# A minibinder at the tryptophan loop of a DUF1801 protein

A tryptophan, set in a loop beside a lysine, is the most distinctive residue of this site. It belongs to our target, a DUF1801 domain-containing protein from Sphingomonadaceae, and the binder facing it is a helical protein of 70 residues. Every structure and outcome here is a computed prediction, with no affinity measurement behind it.

Target sequence: MSETSNIPEGVRKVFDSYPDSVSHRLYKLRRWILEVADADERIGIIEESLKWGQPSYAPAVTKSGTAVRIDTHCAVEESCALYVHCGTSLVARWRDIYGGLAFDGNRAVIFDPAQPLPKAIVHHCIAMAFTYRLPA

Starting binder: LELFKRLFRKMRRVGPAGQEPYFNIFNAHFKKLSREEQLKVIEAVKKVQKEEGYGDEMDETIEYLEDEVN

Predicted starting complex, target first:
């Protein structure tokens, strides 16, 4: 389901500034971010905004986890990526679980434009971010 | 206090792709502070962002620090 009717105008302009193929994949990541939050009541309402000029999604009411940003990544032309704050342990945990993916330091997992976005893996990574602050 | 502001400005200048080494230094010092001192650092870097006109660029770092303190 497209959520473009509820998207903040400034965020929508950022999505529309990318090439169409990249924009399509980023809108898919947005949809999956919202689906993960909908599926888990502990996450609650997601605040959609811009951070670094990038679409950012945070469980701002519950504080169940940490923000996820989406954007391209310069290491791979026309890629898309999930970004988290480099102070978290999320990328290290993602790398440990999903060693076949590409990562950037402690801040990003990068998805190859030549491959379909791996829905189950992406959902899991988002869920880990949105529950980052919950007890283990 | 001036170290944290200097590192914060550097992180903004280098951008999200370049900030990690500077954040690691910032955080190593930040974690050694008392909660009261940590709150003062957070308020100081918020003031830098407002005065320097960073817009939304450093919001994620500020939010991360606030969440770590609470």
């Amino acid at each position: 389901m497209s959520e473009t009717s509820n998207i903040p105008e400034g965020v929508r302009k950022v999505f529309d500034s990318y090439p169409d193929s990249v924009s399509h994949r980023l809108y898919k990541l947005r949809r999956w971010i919202l689906e993960v939050a909908d599926a888990d009541e502990r996450i609650g309402i997601i605040e959609e905004s811009l951070k670094w000029g990038q679409p950012s999604y945070a469980p701002a009411v519950t504080k169940s986890g940490t923000a996820v940003r989406i954007d391209t990544h310069c290491a791979v032309e026309e890629s898309c990526a999930l970004y988290v704050h480099c102070g978290t342990s999320l990328v290290a945990r993602w790398r440990d679980i999903y060693g076949g993916l590409a990562f950037d330091g402690n801040r990003a997992v990068i998805f190859d434009p030549a491959q379909p976005l791996p829905k189950a893996i992406v959902h899991h990574c988002i869920a880990m971010a949105f529950t980052y602050r919950l007890p283990a | 206090l001036e170290l944290f502001k200097r590192l914060f400005r550097k992180m903004r200048r280098v951008g999200p792709a370049g900030q990690e080494p500077y954040f690691n230094i910032f955080n190593a010092h930040f974690k050694k502070l008392s909660r009261e001192e940590q709150l003062k650092v957070i308020e100081a870097v918020k003031k830098v962002q407002k005065e320097e006109g960073y817009g939304d660029e450093m919001d994620e770092t500020i939010e991360y620090l606030e969440d770590e303190v609470n």

In the starting model, the binder's Arg12, Pro16, Glu57 and Met58 gather around the target's Trp52. Binder Phe23 and Tyr64 lie along the target loop that begins at His85, while acidic residues of helix 4 pair with the target's Lys51, Arg69 and Arg133. Each mutant is made from the best design so far and compared with it. Substitutions always refer to the binder.

## Around Trp52 and Asn106

Q: What happens with R12E/E20K/D56L/D67P?

A: This mutant is predicted to bind far worse and is set aside. Originally, binder Arg12 rests on the target's Trp52, Glu20 hydrogen-bonds to Asn106, Asp56 lies against Leu50 and Lys51, and Asp67 grazes Lys63 and Arg133. The mutant has no reliable placement, so its contacts cannot be read. Two charge reversals, a lost acid and a proline within helix 4 are all plausible causes, but we cannot separate them.

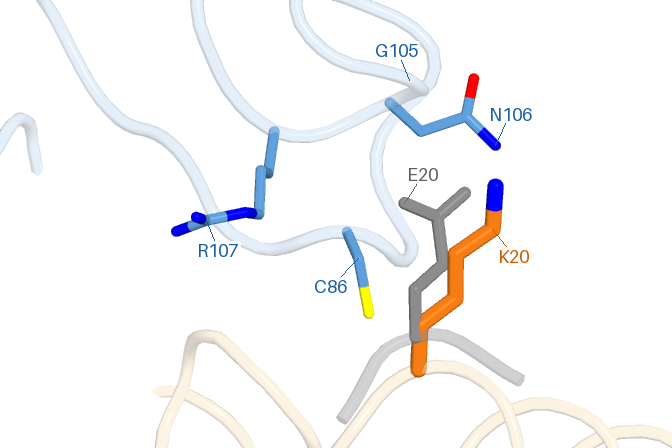
E20K near the target's Cys86, Gly105, Asn106 and Arg107, with the old side chain gray, the new one orange and target residues blue. The close-ups each come from a single predicted structure, whose polar contacts are dashed; a bond that most other predictions lack is treated as absent in the text.

Q: How does R12N, in helix 1, fare?

A: It scores level with the starting design, which stays. Arginine lies against the target's Trp52, whereas the shorter asparagine only brushes it. Elsewhere, binder Asp67 gains a salt bridge to target Lys63. Arginine often stacks well on aromatic rings, but this contact appears dispensable.

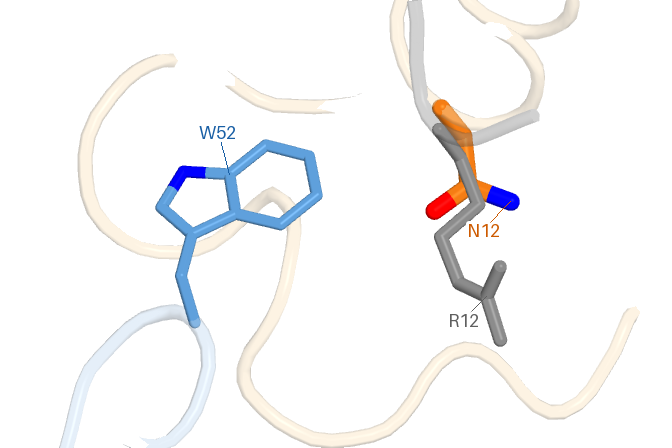
R12N beside the target's Trp52.

## Along the His85 loop

Q: Does N27D, which adds a negative charge to helix 2, make a difference?

A: The predicted effect is neutral, and the substitution is not kept. Neither side chain makes lasting contact with the target, which probably explains the indifference. Binder Asp56 slips away from target Lys51 at no evident cost.

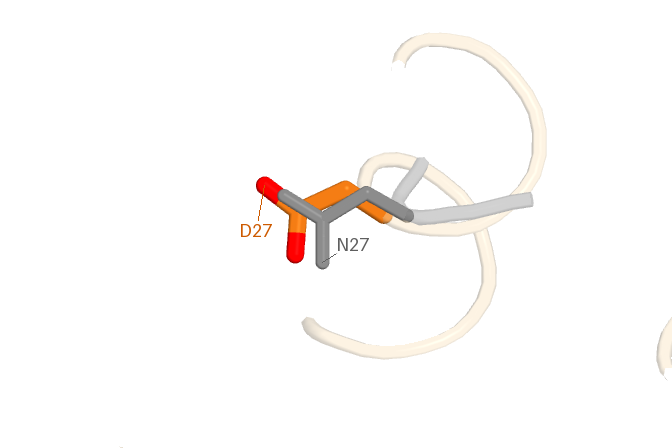
N27D, with no target residue close enough to draw.

Q: What does Y64T do in helix 4?

A: The mutant scores far above the start and becomes the best design so far. Tyrosine lies across the target's His85, Gly87 and Thr88 and hydrogen-bonds to the Gly87 backbone. Threonine stays against His85 and Gly87 but hydrogen-bonds to His85 instead. Binder Gln19 also gains a hydrogen bond to His85, and binder Glu63 takes over from Glu68 as the salt-bridge partner of target Arg133. A reasonable inference is that the smaller side chain lets the binder settle more comfortably against this loop.

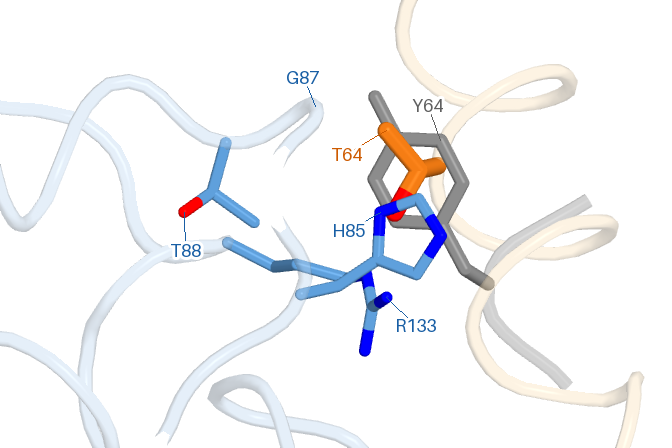
Y64T with the target's His85, Gly87, Thr88 and Arg133.

Q: One helical turn further on, what about E68L?

A: It is predicted to bind better and is carried forward. Both glutamate and leucine merely skim the target's Gly87. Binder Glu20 gains contact with target Gly105, while Thr64 loses its hydrogen bond to His85 and the Glu57 backbone loses one to Trp52. These contacts do not readily explain the gain, though leucine favors a helix and replaces a charge that has already lost its partner. Threonine's hydrogen bond is apparently not essential.

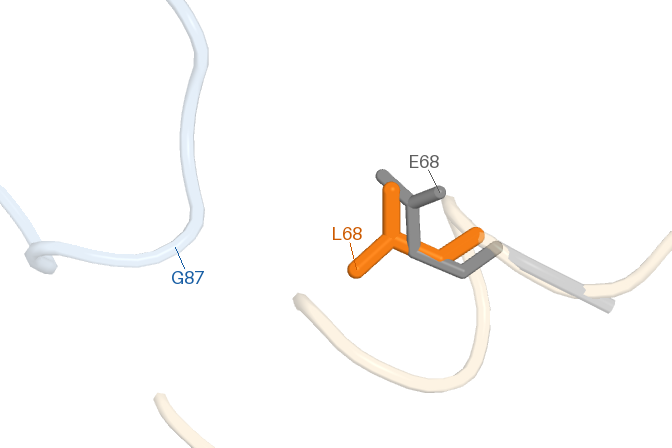
E68L near the target's Gly87.

Q: What comes of a long, positive side chain in helix 2, N27R?

A: The prediction hardly moves, so Asn27 stays. Unlike asparagine, arginine reaches the target and hydrogen-bonds to the Gly87 backbone. Other contacts shift too: binder Glu60 replaces Asp56 in a salt bridge with target Lys51, and Glu20 leaves Gly105. A new hydrogen bond need not bring a net benefit.

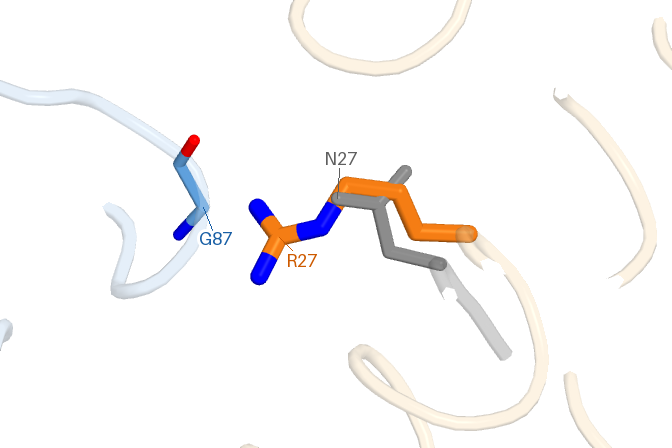
N27R with the target's Gly87.

Q: How does R12L/Q19A/A44F/T64Y compare?

A: The predicted effect is strongly negative, and none of it is kept. Binder Leu12 only grazes the target's Trp52, Ala19 cannot make glutamine's hydrogen bond to His85, and position 44 in helix 3 stays clear of the target either way. Tyr64 touches His85 and Gly87, as threonine does. The returning tyrosine is a natural suspect, given Y64T, but the other substitutions may share the blame.

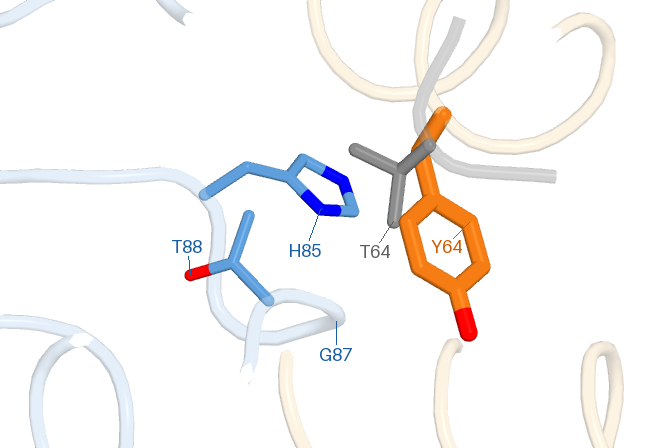
T64Y with the target's His85, Gly87 and Thr88.

## Helix 2 and the approaches to Trp52

Q: Does the charge removed by K31Q matter?

A: The mutant scores about the same as the best design so far and is not adopted. Neither lysine nor glutamine at this helix 2 position engages the target, so there is probably little to gain or lose.

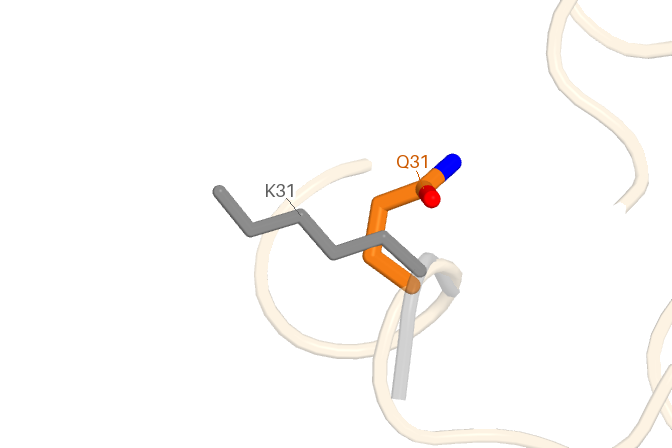
K31Q, with no target residue within drawing range.

Q: What is the effect of P16W/Q19I/M58I/T64Y?

A: This combination is predicted to bind much worse and is dropped. Beforehand, binder Pro16 and Met58 rest on the target's Trp52, Gln19 hydrogen-bonds to His85, and Thr64 sits against His85 and Gly87. Afterwards, the binder cannot be placed with confidence. Reshaping both patches at once may spoil the fit, although no single substitution can be held responsible.

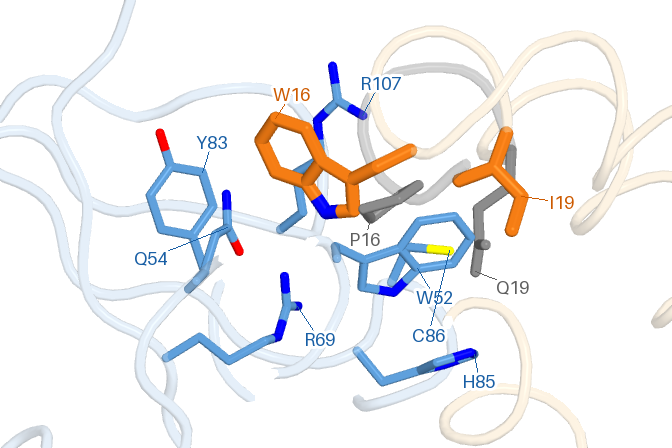
P16W and Q19I among the target's Trp52, Gln54, Arg69, Tyr83, His85, Cys86 and Arg107.

Q: What follows from E57R, a charge reversal early in helix 4?

A: The predicted effect is negligible, and Glu57 is retained. Both residues lie against the target's Trp52. Each has a run of methylene groups that can rest on a ring, which may matter more here than the charge at the tip.

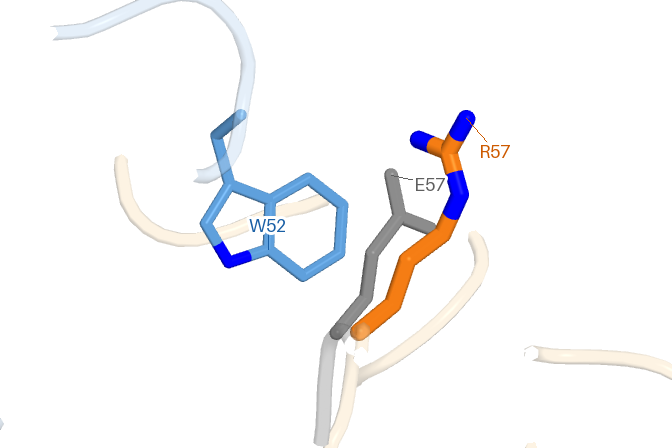
E57R beside the target's Trp52.

Q: Where does L3F/K31Q/Q49N/G55K land?

A: It scores above the best design so far and takes its place. Binder positions 3, 31 and 49 stay off the target before and after. In the loop before helix 4, Lys55 reaches the target's Trp52, which glycine does not. Binder Glu57 also gains contact with Lys51 and a hydrogen bond to the Trp52 backbone. Lysine against an aromatic ring is an attractive explanation, and K31Q alone is neutral, but nothing isolates G55K from the other substitutions.

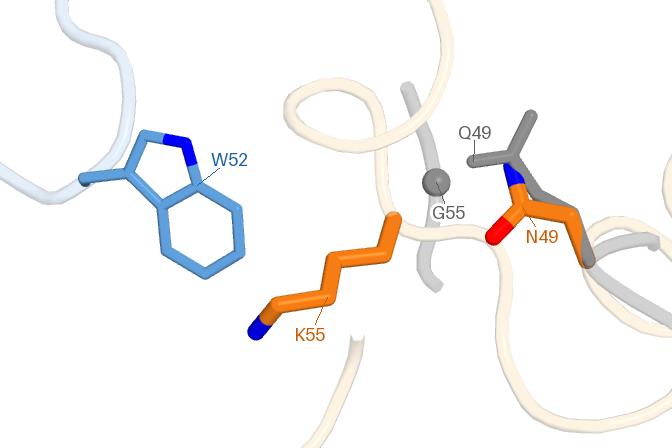
G55K and Q49N, with the target's Trp52.

## The acidic face of helix 4 and its neighbors

Q: What does an aromatic ring do at E63W?

A: The predicted effect is negative, so glutamate stays. Binder Glu63 forms salt bridges with the target's Lys63 and Arg133. Tryptophan instead leans on target Ala58 and Arg133, and binder Lys55 loses touch with Trp52. The ring's contact seems a poor exchange for charge pairing.

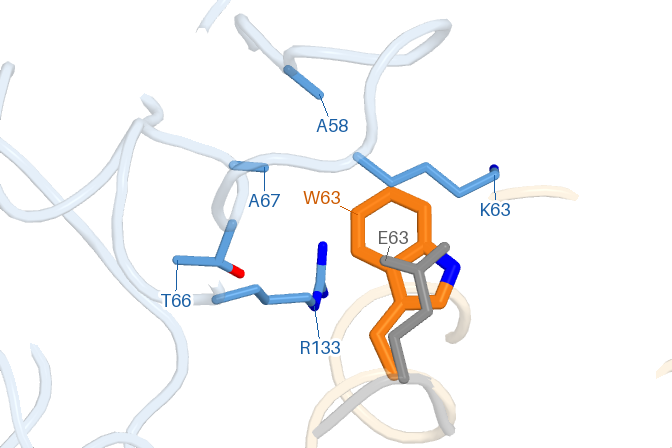
E63W among the target's Ala58, Lys63, Thr66, Ala67 and Arg133.

Q: And A17K/E20D/E57I/T64A?

A: This mutant scores far below the best design so far and is discarded. Where binder Ala17 only skims target Arg107, lysine pairs with Asp71, touches Tyr83 and hydrogen-bonds through its backbone to Arg107. The shorter Asp20 keeps Cys86 and pairs with Arg107, but gives up Gly105 and glutamate's hydrogen bonds to Asn106. Ile57 keeps Trp52 but loses Lys51 and the backbone hydrogen bond, and Ala64 keeps His85 but loses Gly87. The new salt bridges apparently fail to offset these losses, whose separate costs are unknown.

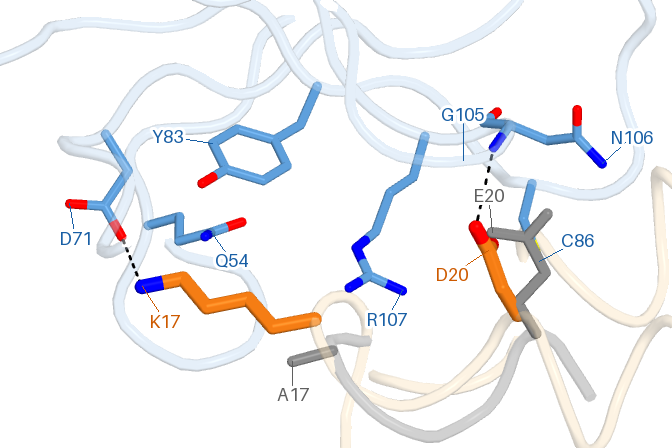
E20D and A17K with the target's Gln54, Asp71, Tyr83, Cys86, Gly105, Asn106 and Arg107.

Q: What does one added hydroxyl, F23Y, do in helix 2?

A: The mutant is predicted to bind worse, and Phe23 stays. Both rings lie against the target's His85, Cys86 and Gly87, so the contacts do not explain the difference. Perhaps the hydroxyl is partly buried without finding a hydrogen-bond partner.

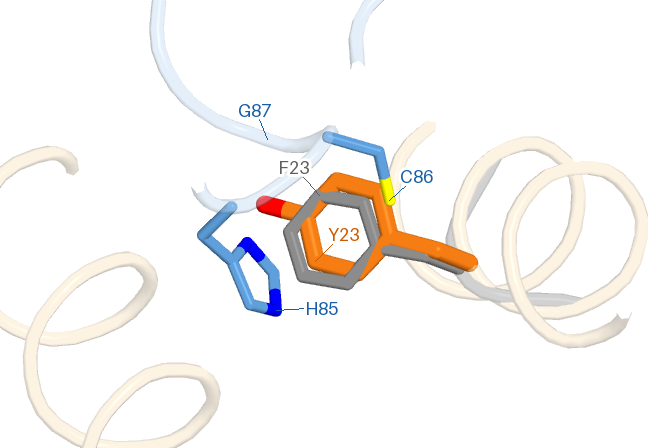
F23Y against the target's His85, Cys86 and Gly87.

Q: How does E60M turn out?

A: It scores below the best design so far and is not kept. Binder Glu60 rests against the target's His85, whereas methionine lies among Lys51, Ala67 and Arg69. Binder Lys55 leaves Trp52, and Glu57 loses its hydrogen bond to that residue's backbone. Although Glu60 has no salt bridge in this design, an acid probably suits these basic surroundings better than a nonpolar chain.

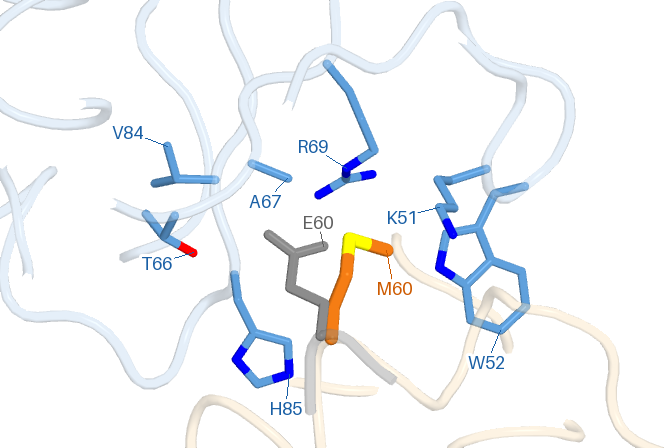
E60M among the target's Lys51, Trp52, Thr66, Ala67, Arg69, Val84 and His85.

Q: What about D67M, two turns along the same helix?

A: The predicted effect is large and negative, so aspartate remains. Binder Asp67, peripheral at the start, by now forms a salt bridge with the target's Arg133. Methionine touches Tyr132 and Arg133 but cannot pair with the charge. Farther away, binder Asp56 yields its salt bridge with Lys51 to Asp59, and Lys55 leaves Trp52. The lost pairing with Arg133 is the likeliest cause, perhaps compounded by these shifts.

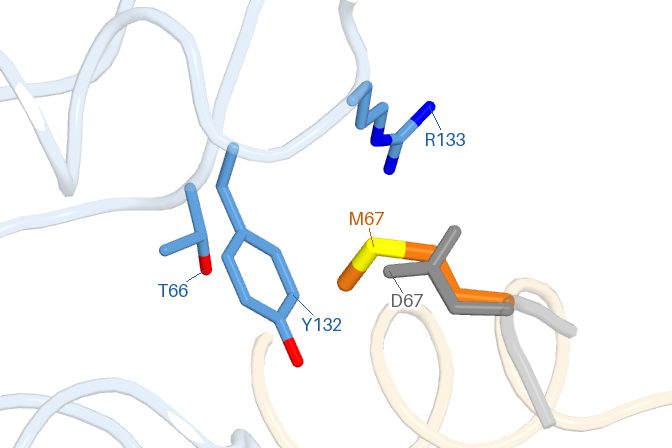
D67M with the target's Thr66, Tyr132 and Arg133.

## The whole interface

The best design overall carries L3F/K31Q/Q49N/G55K/Y64T/E68L. It is predicted to bind far better than the start, and its interface is modelled with confidence.

Final binder: LEFFKRLFRKMRRVGPAGQEPYFNIFNAHFQKLSREEQLKVIEAVKKVNKEEGYKDEMDETIETLEDLVN

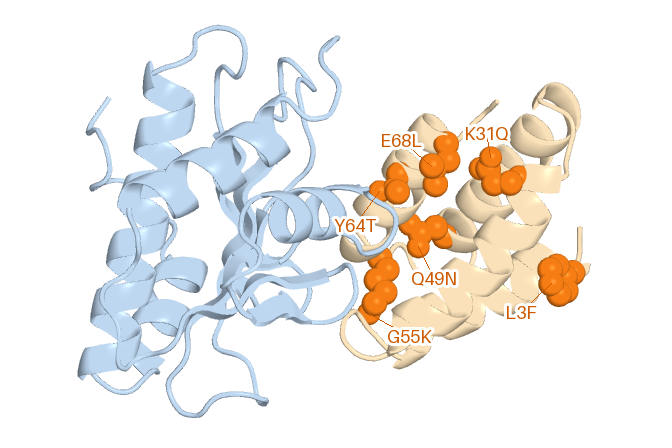
The final complex, with the target pale blue, the binder pale orange and side chains that differ from the start as orange spheres.

What does this target want? At its His85 loop, the predictions favor phenylalanine at binder position 23 and a compact threonine at 64, with Gln19 and Thr61 hydrogen-bonding to His85. Binder Glu20 reaches the target's Asn106, though its contribution is never tested alone. Leucine is favored over glutamate at position 68.

Around the target's Trp52, the favored design places Pro16, Lys55, Glu57 and Met58, while positions 12 and 57 tolerate some change. Facing the target's basic residues, the predictions favor acids on helix 4: Glu60 in the neighborhood of Lys51 and Arg69, Glu63 for Lys63 and Arg133, and Asp67 for Arg133. Binder Asp56 also pairs with Lys51.

The predictions argue against tyrosine at 23 or 64, and against trading the acids at 60, 63 or 67 for large nonpolar side chains, even when those touch more of the target.